Side-chain swaps in an antibody Fv against ribosomal protein S8

The target is the archaeal 30S ribosomal protein S8: MDILSDALNIIRVHKNAGKSECRVHSNKITGEVLKIMQREGYIGQFEQVTEGPSVYFVVKDIGPINDCGTIKPRAPLKAVDVSKAEEQYLPSKDFGVLIITTPKGIVTNKEIKDLKSGGRLVAFIY

The starting binder, with its heavy chain (HC) and light chain (LC) each numbered sequentially: VH: EVQLQQSGAELARPGASVKLSCKASGYIFKRGPIQWVKQRPGQGLEWIGAILIDKGITRYIQNFKGKATLTADKSSSTAYMQLSSLASEDSAVYYCARIEYDEDDRLKDYWGQGTSVTVSS VL: DIVMTQSPASLSMAIGEKVTIRCITSTDIYGYLNWYQQKPGEPPKLLISEGNILQPGVPSRFSSSGYGTDFVFTIENMLSEDVADYYCLQTYRQPKTFGGGTKLEIK

All structures and effects described here come from computation, not from experiment.

If HC A50→V, HC L52→F, HC Y101→L and LC Y32→T are engineered into this binder, the target is predicted to find it a far looser partner. Originally, HC L52 rests against the target's P91, S92 and F95, and HC A50 grazes F95. HC Y101 lies against target K93, and LC Y32 against target K110. The mutant has no reliable modelled position on the target. Crowding near F95 or the loss of two aromatic rings could be responsible, but the four swaps cannot be separated. The starting binder remains the working design.

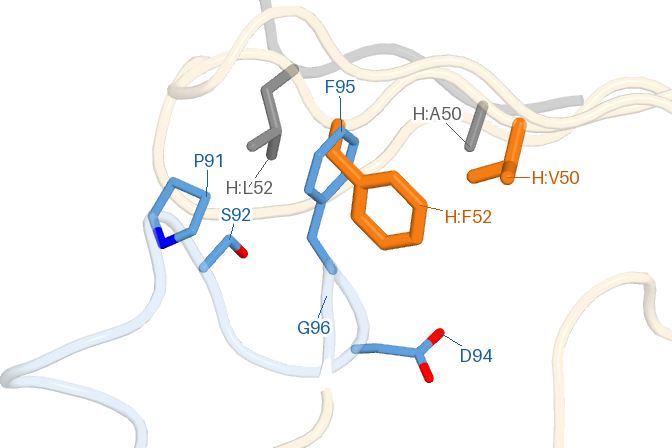
HC L52→F and HC A50→V laid onto the earlier pose near target P91, S92 and F95, with old side chains gray, new ones orange and target residues blue. Dashes in these pictures mark polar contacts in a single prediction; the discussion ignores those that don't recur across predictions.

LC K96→R: essentially no change in predicted binding. Arginine keeps this CDR-L3 position's salt bridge to target D94, so either positive side chain seems to serve. It also comes near the like-charged target K110, and HC T58 loses a backbone hydrogen bond to target N66. The lysine stays.

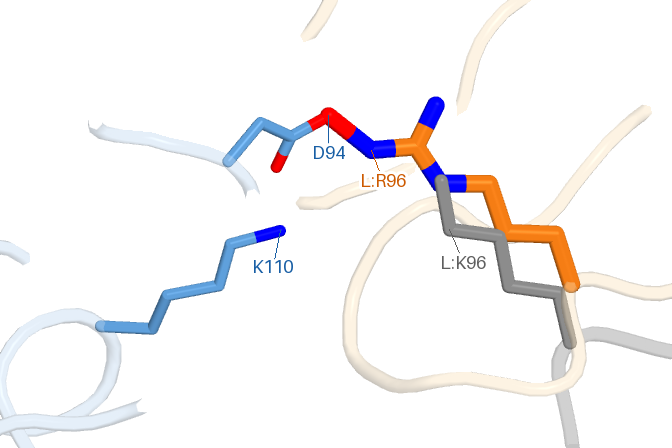
LC K96→R with target D94 and K110.

As far as binding the target goes, combining HC R31→L, HC I99→H, HC Y101→Q and LC Y92→E is predicted to be detrimental. LC Y92 hydrogen-bonds to target E111 and packs against it, whereas glutamate puts a negative charge near both E111 and E40. HC Q101 loses the tyrosine's contact with target K93, HC H99 only grazes target D94, and HC 31 remains marginal. Repulsion and lost packing are both plausible causes. None of the swaps is kept.

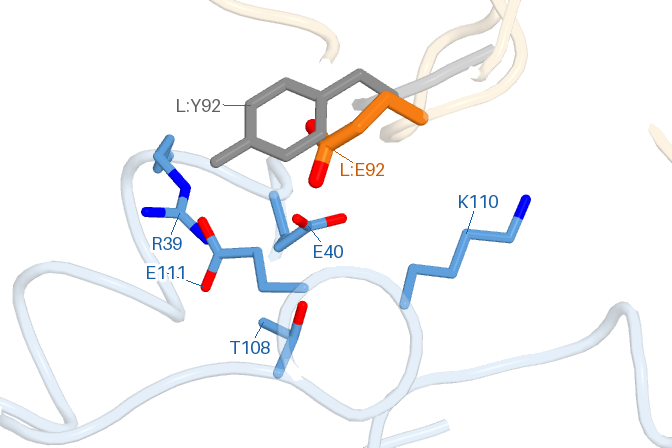
LC Y92→E with target R39, E40, K110 and E111.

With HC T58→V, the target is expected to find an essentially unchanged partner. The backbone hydrogen bond from this CDR-H2 position to target N66 fades to a light touch, and HC P33 slips off target F95. Neither contact appears essential, and the working design keeps threonine.

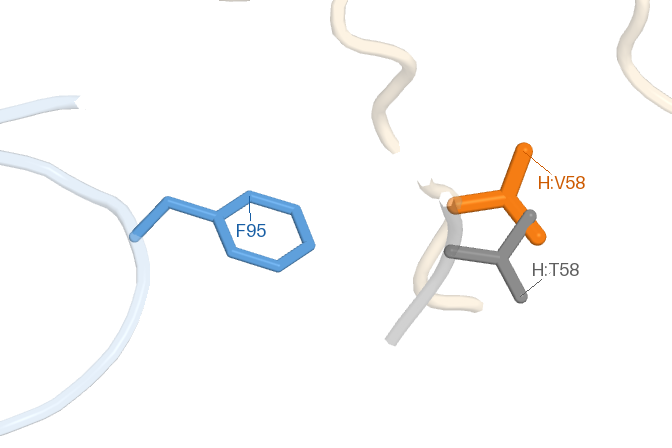
HC T58→V beside target F95.

HC I57→Y: a better binder, by prediction. Both side chains reach from CDR-H2 to the target's N66, P91, F95 and Y126. A ring may cover this largely nonpolar patch more fully, although the unchanged set of neighbors does not establish that. Elsewhere, LC R93 gains contact with target E40, while HC P33 and HC K55 lose theirs with target F95 and P91. This mutant becomes the working design.

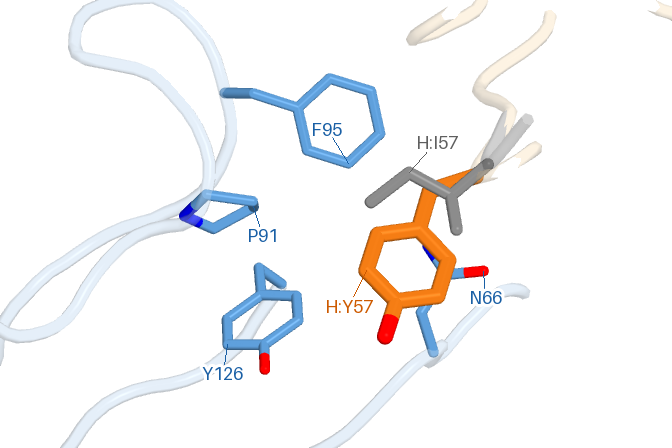
HC I57→Y with target N66, P91, F95 and Y126.

For binding, LC Y32→N is predicted to be strongly detrimental. The CDR-L1 tyrosine packs against target K110 and hydrogen-bonds to its backbone, while asparagine scarcely reaches it. Lysine has a long hydrocarbon stem that suits an aromatic neighbor, and a short amide probably cannot supply that surface. The tyrosine stays.

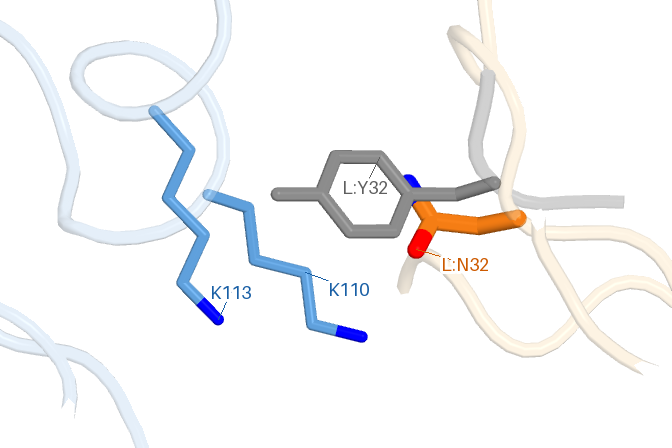
LC Y32→N with target K110 and K113.

If HC L52→I, HC Y57→R, LC Y32→L and LC R93→F go in together, the target is expected to find a much looser partner. The heavy-chain swaps alter two residues covering target P91 and F95, and one brings a charge to that patch. The light-chain swaps remove the tyrosine at target K110 and the arginine beside target R39 and E40. No dependable pose emerges. Losing LC Y32 is a reasonable suspect, but this mutant does not isolate it, and all four swaps are dropped.

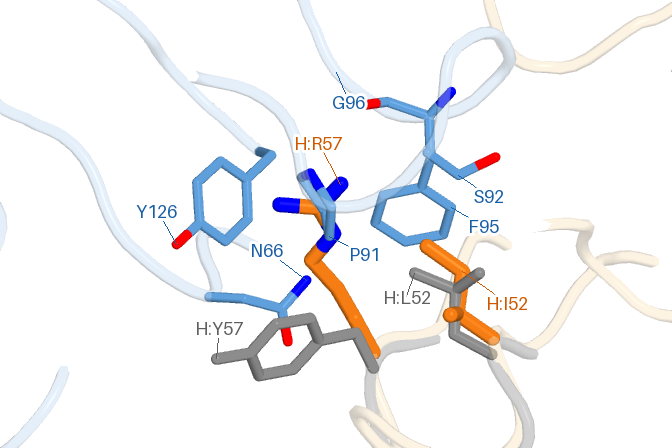
HC Y57→R and HC L52→I laid onto the earlier pose near target N66, P91, F95 and Y126.

HC K30→H, HC L52→S, HC R59→L and LC Q94→K together: a far worse binder in the prediction. In the working design, HC K30 forms a salt bridge with target E87, HC L52 covers target P91 and F95, and HC R59 hydrogen-bonds to target Y42 and the E40 backbone. LC Q94 bonds to the backbone of target D94. The mutant cannot be placed with confidence, perhaps because it gives up nonpolar cover and polar links at once. It is discarded.

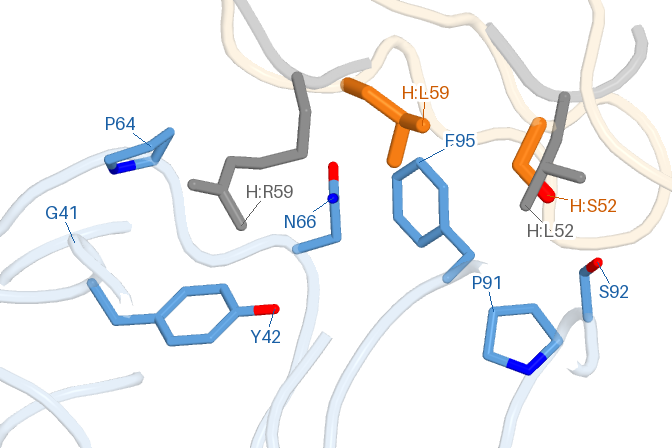
HC R59→L and HC L52→S laid onto the earlier pose near target Y42, P91 and F95.

As far as binding goes, the set HC I28→L, HC F29→N, HC I99→V and HC D109→V is computed to be beneficial. None of these positions has a steady target contact just beforehand, and afterward only HC V99 does, against D94. The larger change is at HC R31, which gains hydrogen bonds to the target backbone at E87, L90 and P91. Meanwhile, HC K30 loses its salt bridge and HC R59 leaves target Y42. The swaps may reposition CDR-H1, though no single one can be credited. All four enter the working design.

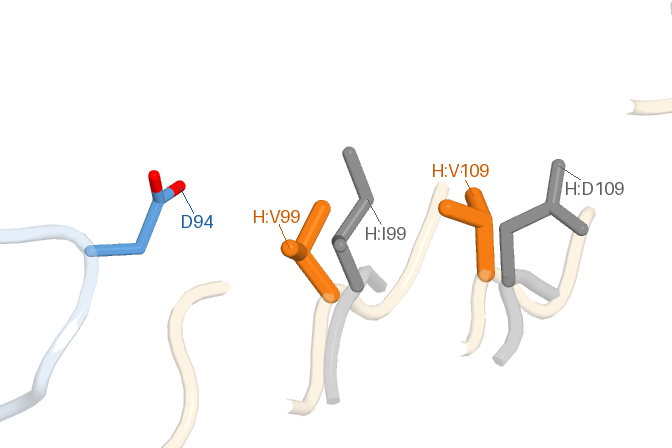
HC I99→V and HC D109→V, with target D94.

If LC Y32→N is engineered into this updated binder, the target is predicted to find it a looser partner. This time asparagine keeps the hydrogen bond to the backbone of target K110, but the packing is again lost. That suggests the ring itself contributes something a hydrogen bond cannot replace. The tyrosine is retained.

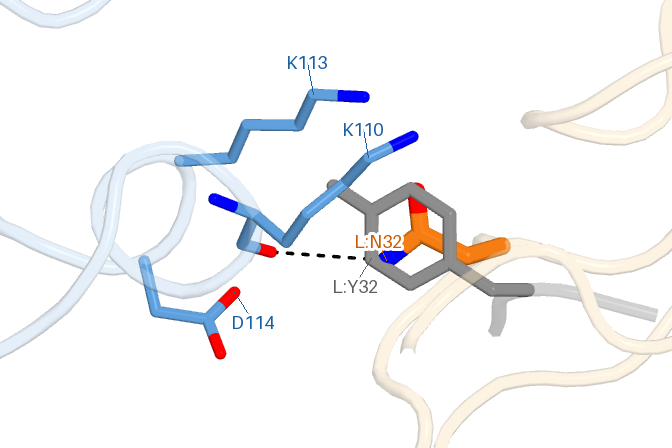
LC Y32→N with target K110, K113 and D114.

LC P95→L: a better predicted binder. The CDR-L3 proline has no steady target contact, and leucine only brushes E40, so direct contact explains little. Elsewhere, HC R59 regains its hydrogen bond and packing with target Y42, and HC L52 gains contact with target S92, while HC P33, HC Q35 and HC V99 lose contact with target D94. Removing proline's backbone constraint may let the interface settle differently. The working design takes the leucine.

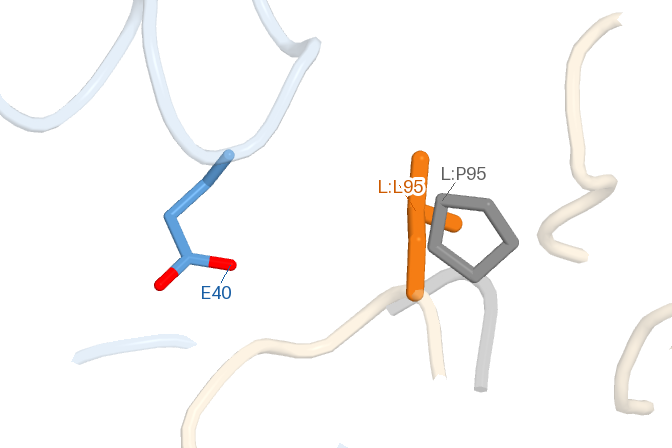
LC P95→L beside target E40.

In terms of binding, LC Y92→H is predicted to be neutral. Histidine preserves the hydrogen bond and packing with target E111 but loses the tyrosine's bond to target R39. Nearby, LC Y30, LC G31 and LC Y32 gain contacts with target D114 or L115, which may compensate. A smaller polar ring seems adequate, but the working design keeps tyrosine.

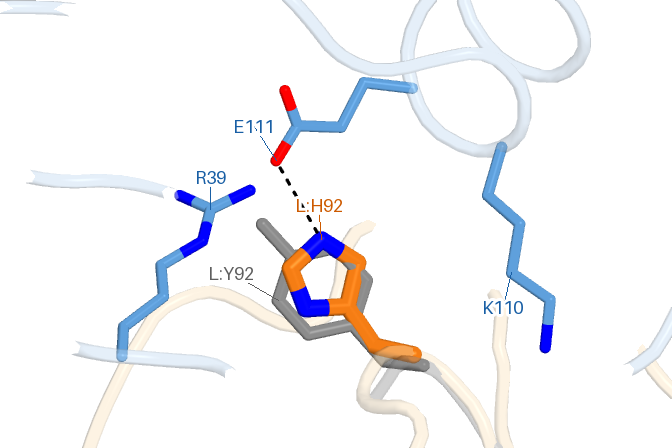
LC Y92→H with target R39, K110 and E111.

Given HC Y57→F, the target is expected to find a practically unchanged partner. Phenylalanine meets the same target residues, N66, P91, F95 and Y126. Since it lacks only the hydroxyl, that group apparently adds little. The swap is not adopted.

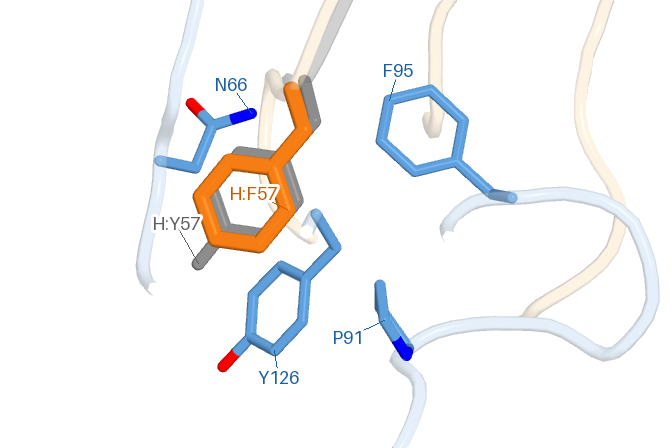
HC Y57→F with target N66, P91, F95 and Y126.

HC Y57→I: no real change in modelled binding. The original isoleucine covers the same four target residues, and HC K55 regains contact with target P91. The earlier advantage of tyrosine therefore does not reappear in this background. It may depend on the surrounding sequence, and nonpolar bulk looks like a safer lesson than any need for a ring. Tyrosine stays in the working design.

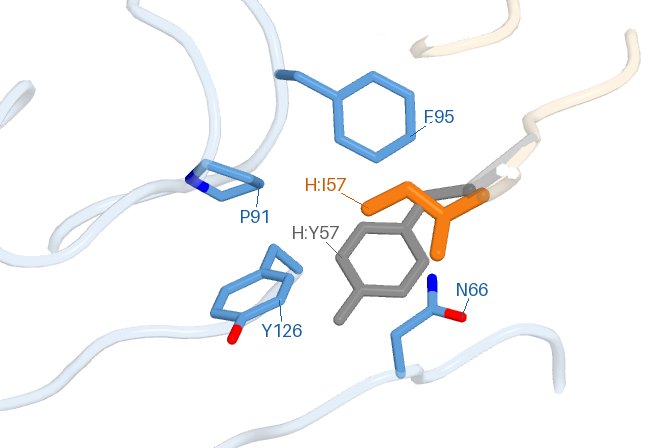
HC Y57→I with target N66, P91, F95 and Y126.

For binding, LC T91→P is computed to be neutral. This position hydrogen-bonds to target K110 through its own backbone, and the bond survives, probably because proline still has a carbonyl to offer. HC R59 trades its bond to target Y42 for one to the backbone of target P64. HC Y101 leaves target D94, and HC D105 moves away from the like-charged target E86. The threonine is kept.

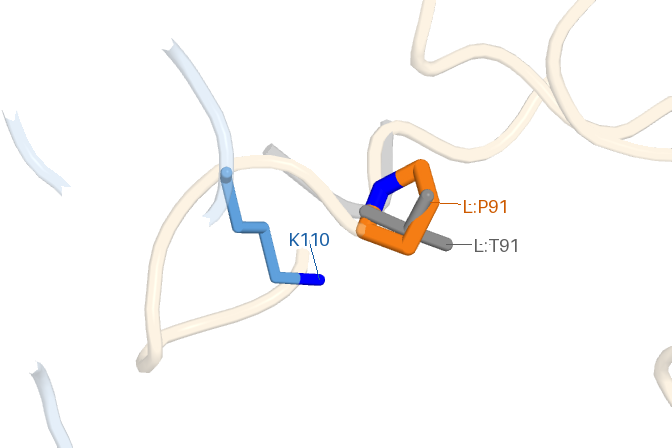
LC T91→P beside target K110.

If HC T58→Q, HC R59→V, LC Y92→F and LC R93→K are introduced, the target is predicted to find a looser partner. HC V59 still touches target F95 but cannot reproduce arginine's hydrogen bonds to Y42 and the E40 backbone. LC F92 loses the bonds to target R39 and E111, and LC K93 keeps target R39 but leaves E40. HC 58 stays marginal, and LC Q94 also loses contact with target E40 and F95. New hydrogen bonds, from LC F92 to target K110, LC K93 to R39 and LC Y30 to E111, seem not to offset this retreat from E40. The swaps share the result and are all dropped.

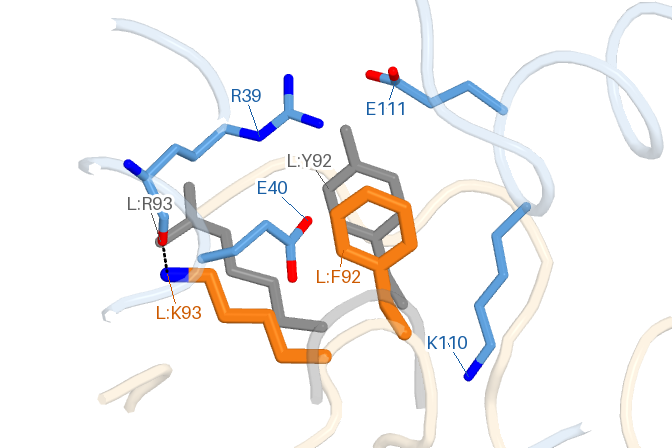
LC Y92→F and LC R93→K with target R39, E40, K110 and E111.

LC Q94→I: about the same predicted binding. Glutamine packs against target E40, F95, G96 and V97 and hydrogen-bonds to the G96 backbone. Isoleucine loses that bond and packs against target E40, Y42 and G96, while HC Y101 leaves target D94. Both side chains allow the position's backbone bond to target E40, which may explain the tolerance. Glutamine stays.

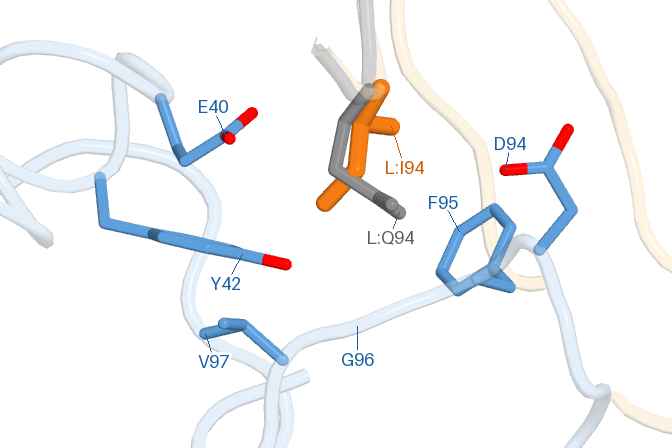
LC Q94→I with target E40, Y42, F95, G96 and V97.

The best design overall carries HC I28→L, HC F29→N, HC I57→Y, HC I99→V, HC D109→V and LC P95→L. It is predicted to bind far better than the starting binder, with a confidently modelled interface.

Its sequence is: VH: EVQLQQSGAELARPGASVKLSCKASGYLNKRGPIQWVKQRPGQGLEWIGAILIDKGYTRYIQNFKGKATLTADKSSSTAYMQLSSLASEDSAVYYCARVEYDEDDRLKVYWGQGTSVTVSS VL: DIVMTQSPASLSMAIGEKVTIRCITSTDIYGYLNWYQQKPGEPPKLLISEGNILQPGVPSRFSSSGYGTDFVFTIENMLSEDVADYYCLQTYRQLKTFGGGTKLEIK

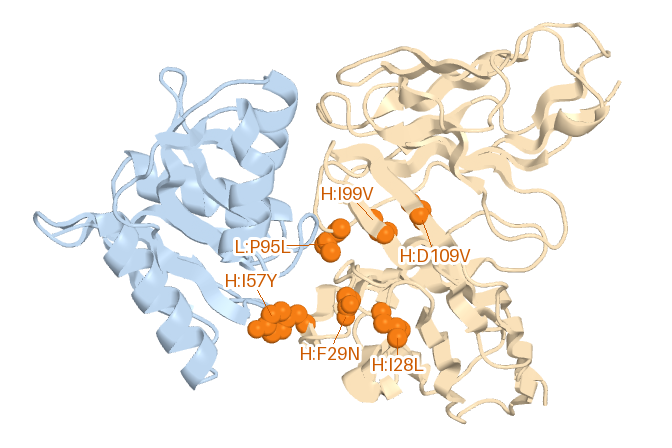
The final complex, with the target pale blue, the binder pale orange and side chains that differ from the start as orange spheres.

Against this target, the predictions most clearly favor tyrosine at LC 32, packing on target K110 and bonding to its backbone. Shortening it to asparagine hurts in both backgrounds. Along the same target helix, LC Y30 and LC Y67 cover D114, and a polar ring at LC 92, tyrosine or histidine, meets E111. Glutamate there faces like charges and is probably best avoided.

Over the target's P91 and F95, the predictions favor nonpolar cover: leucine at HC 52, and tyrosine, phenylalanine or isoleucine at HC 57. Arginine at HC 59 links this patch to target E40 and Y42. Every mutant replacing HC L52 or HC R59 fares worse, although always alongside other swaps, so keeping them is prudent rather than proven necessary.

The modelled interface also pairs charges, with lysine or arginine at LC 96 for target D94 and aspartate at HC 105 for target K93 and K113. HC 58, LC 91 and LC 94 each tolerate a nonpolar swap. Finally, the predictions reward some changes with little direct contact, such as leucine at LC 95 and the group including HC 28 and HC 29, so loop positions beside the interface deserve attention once the main contacts are in place.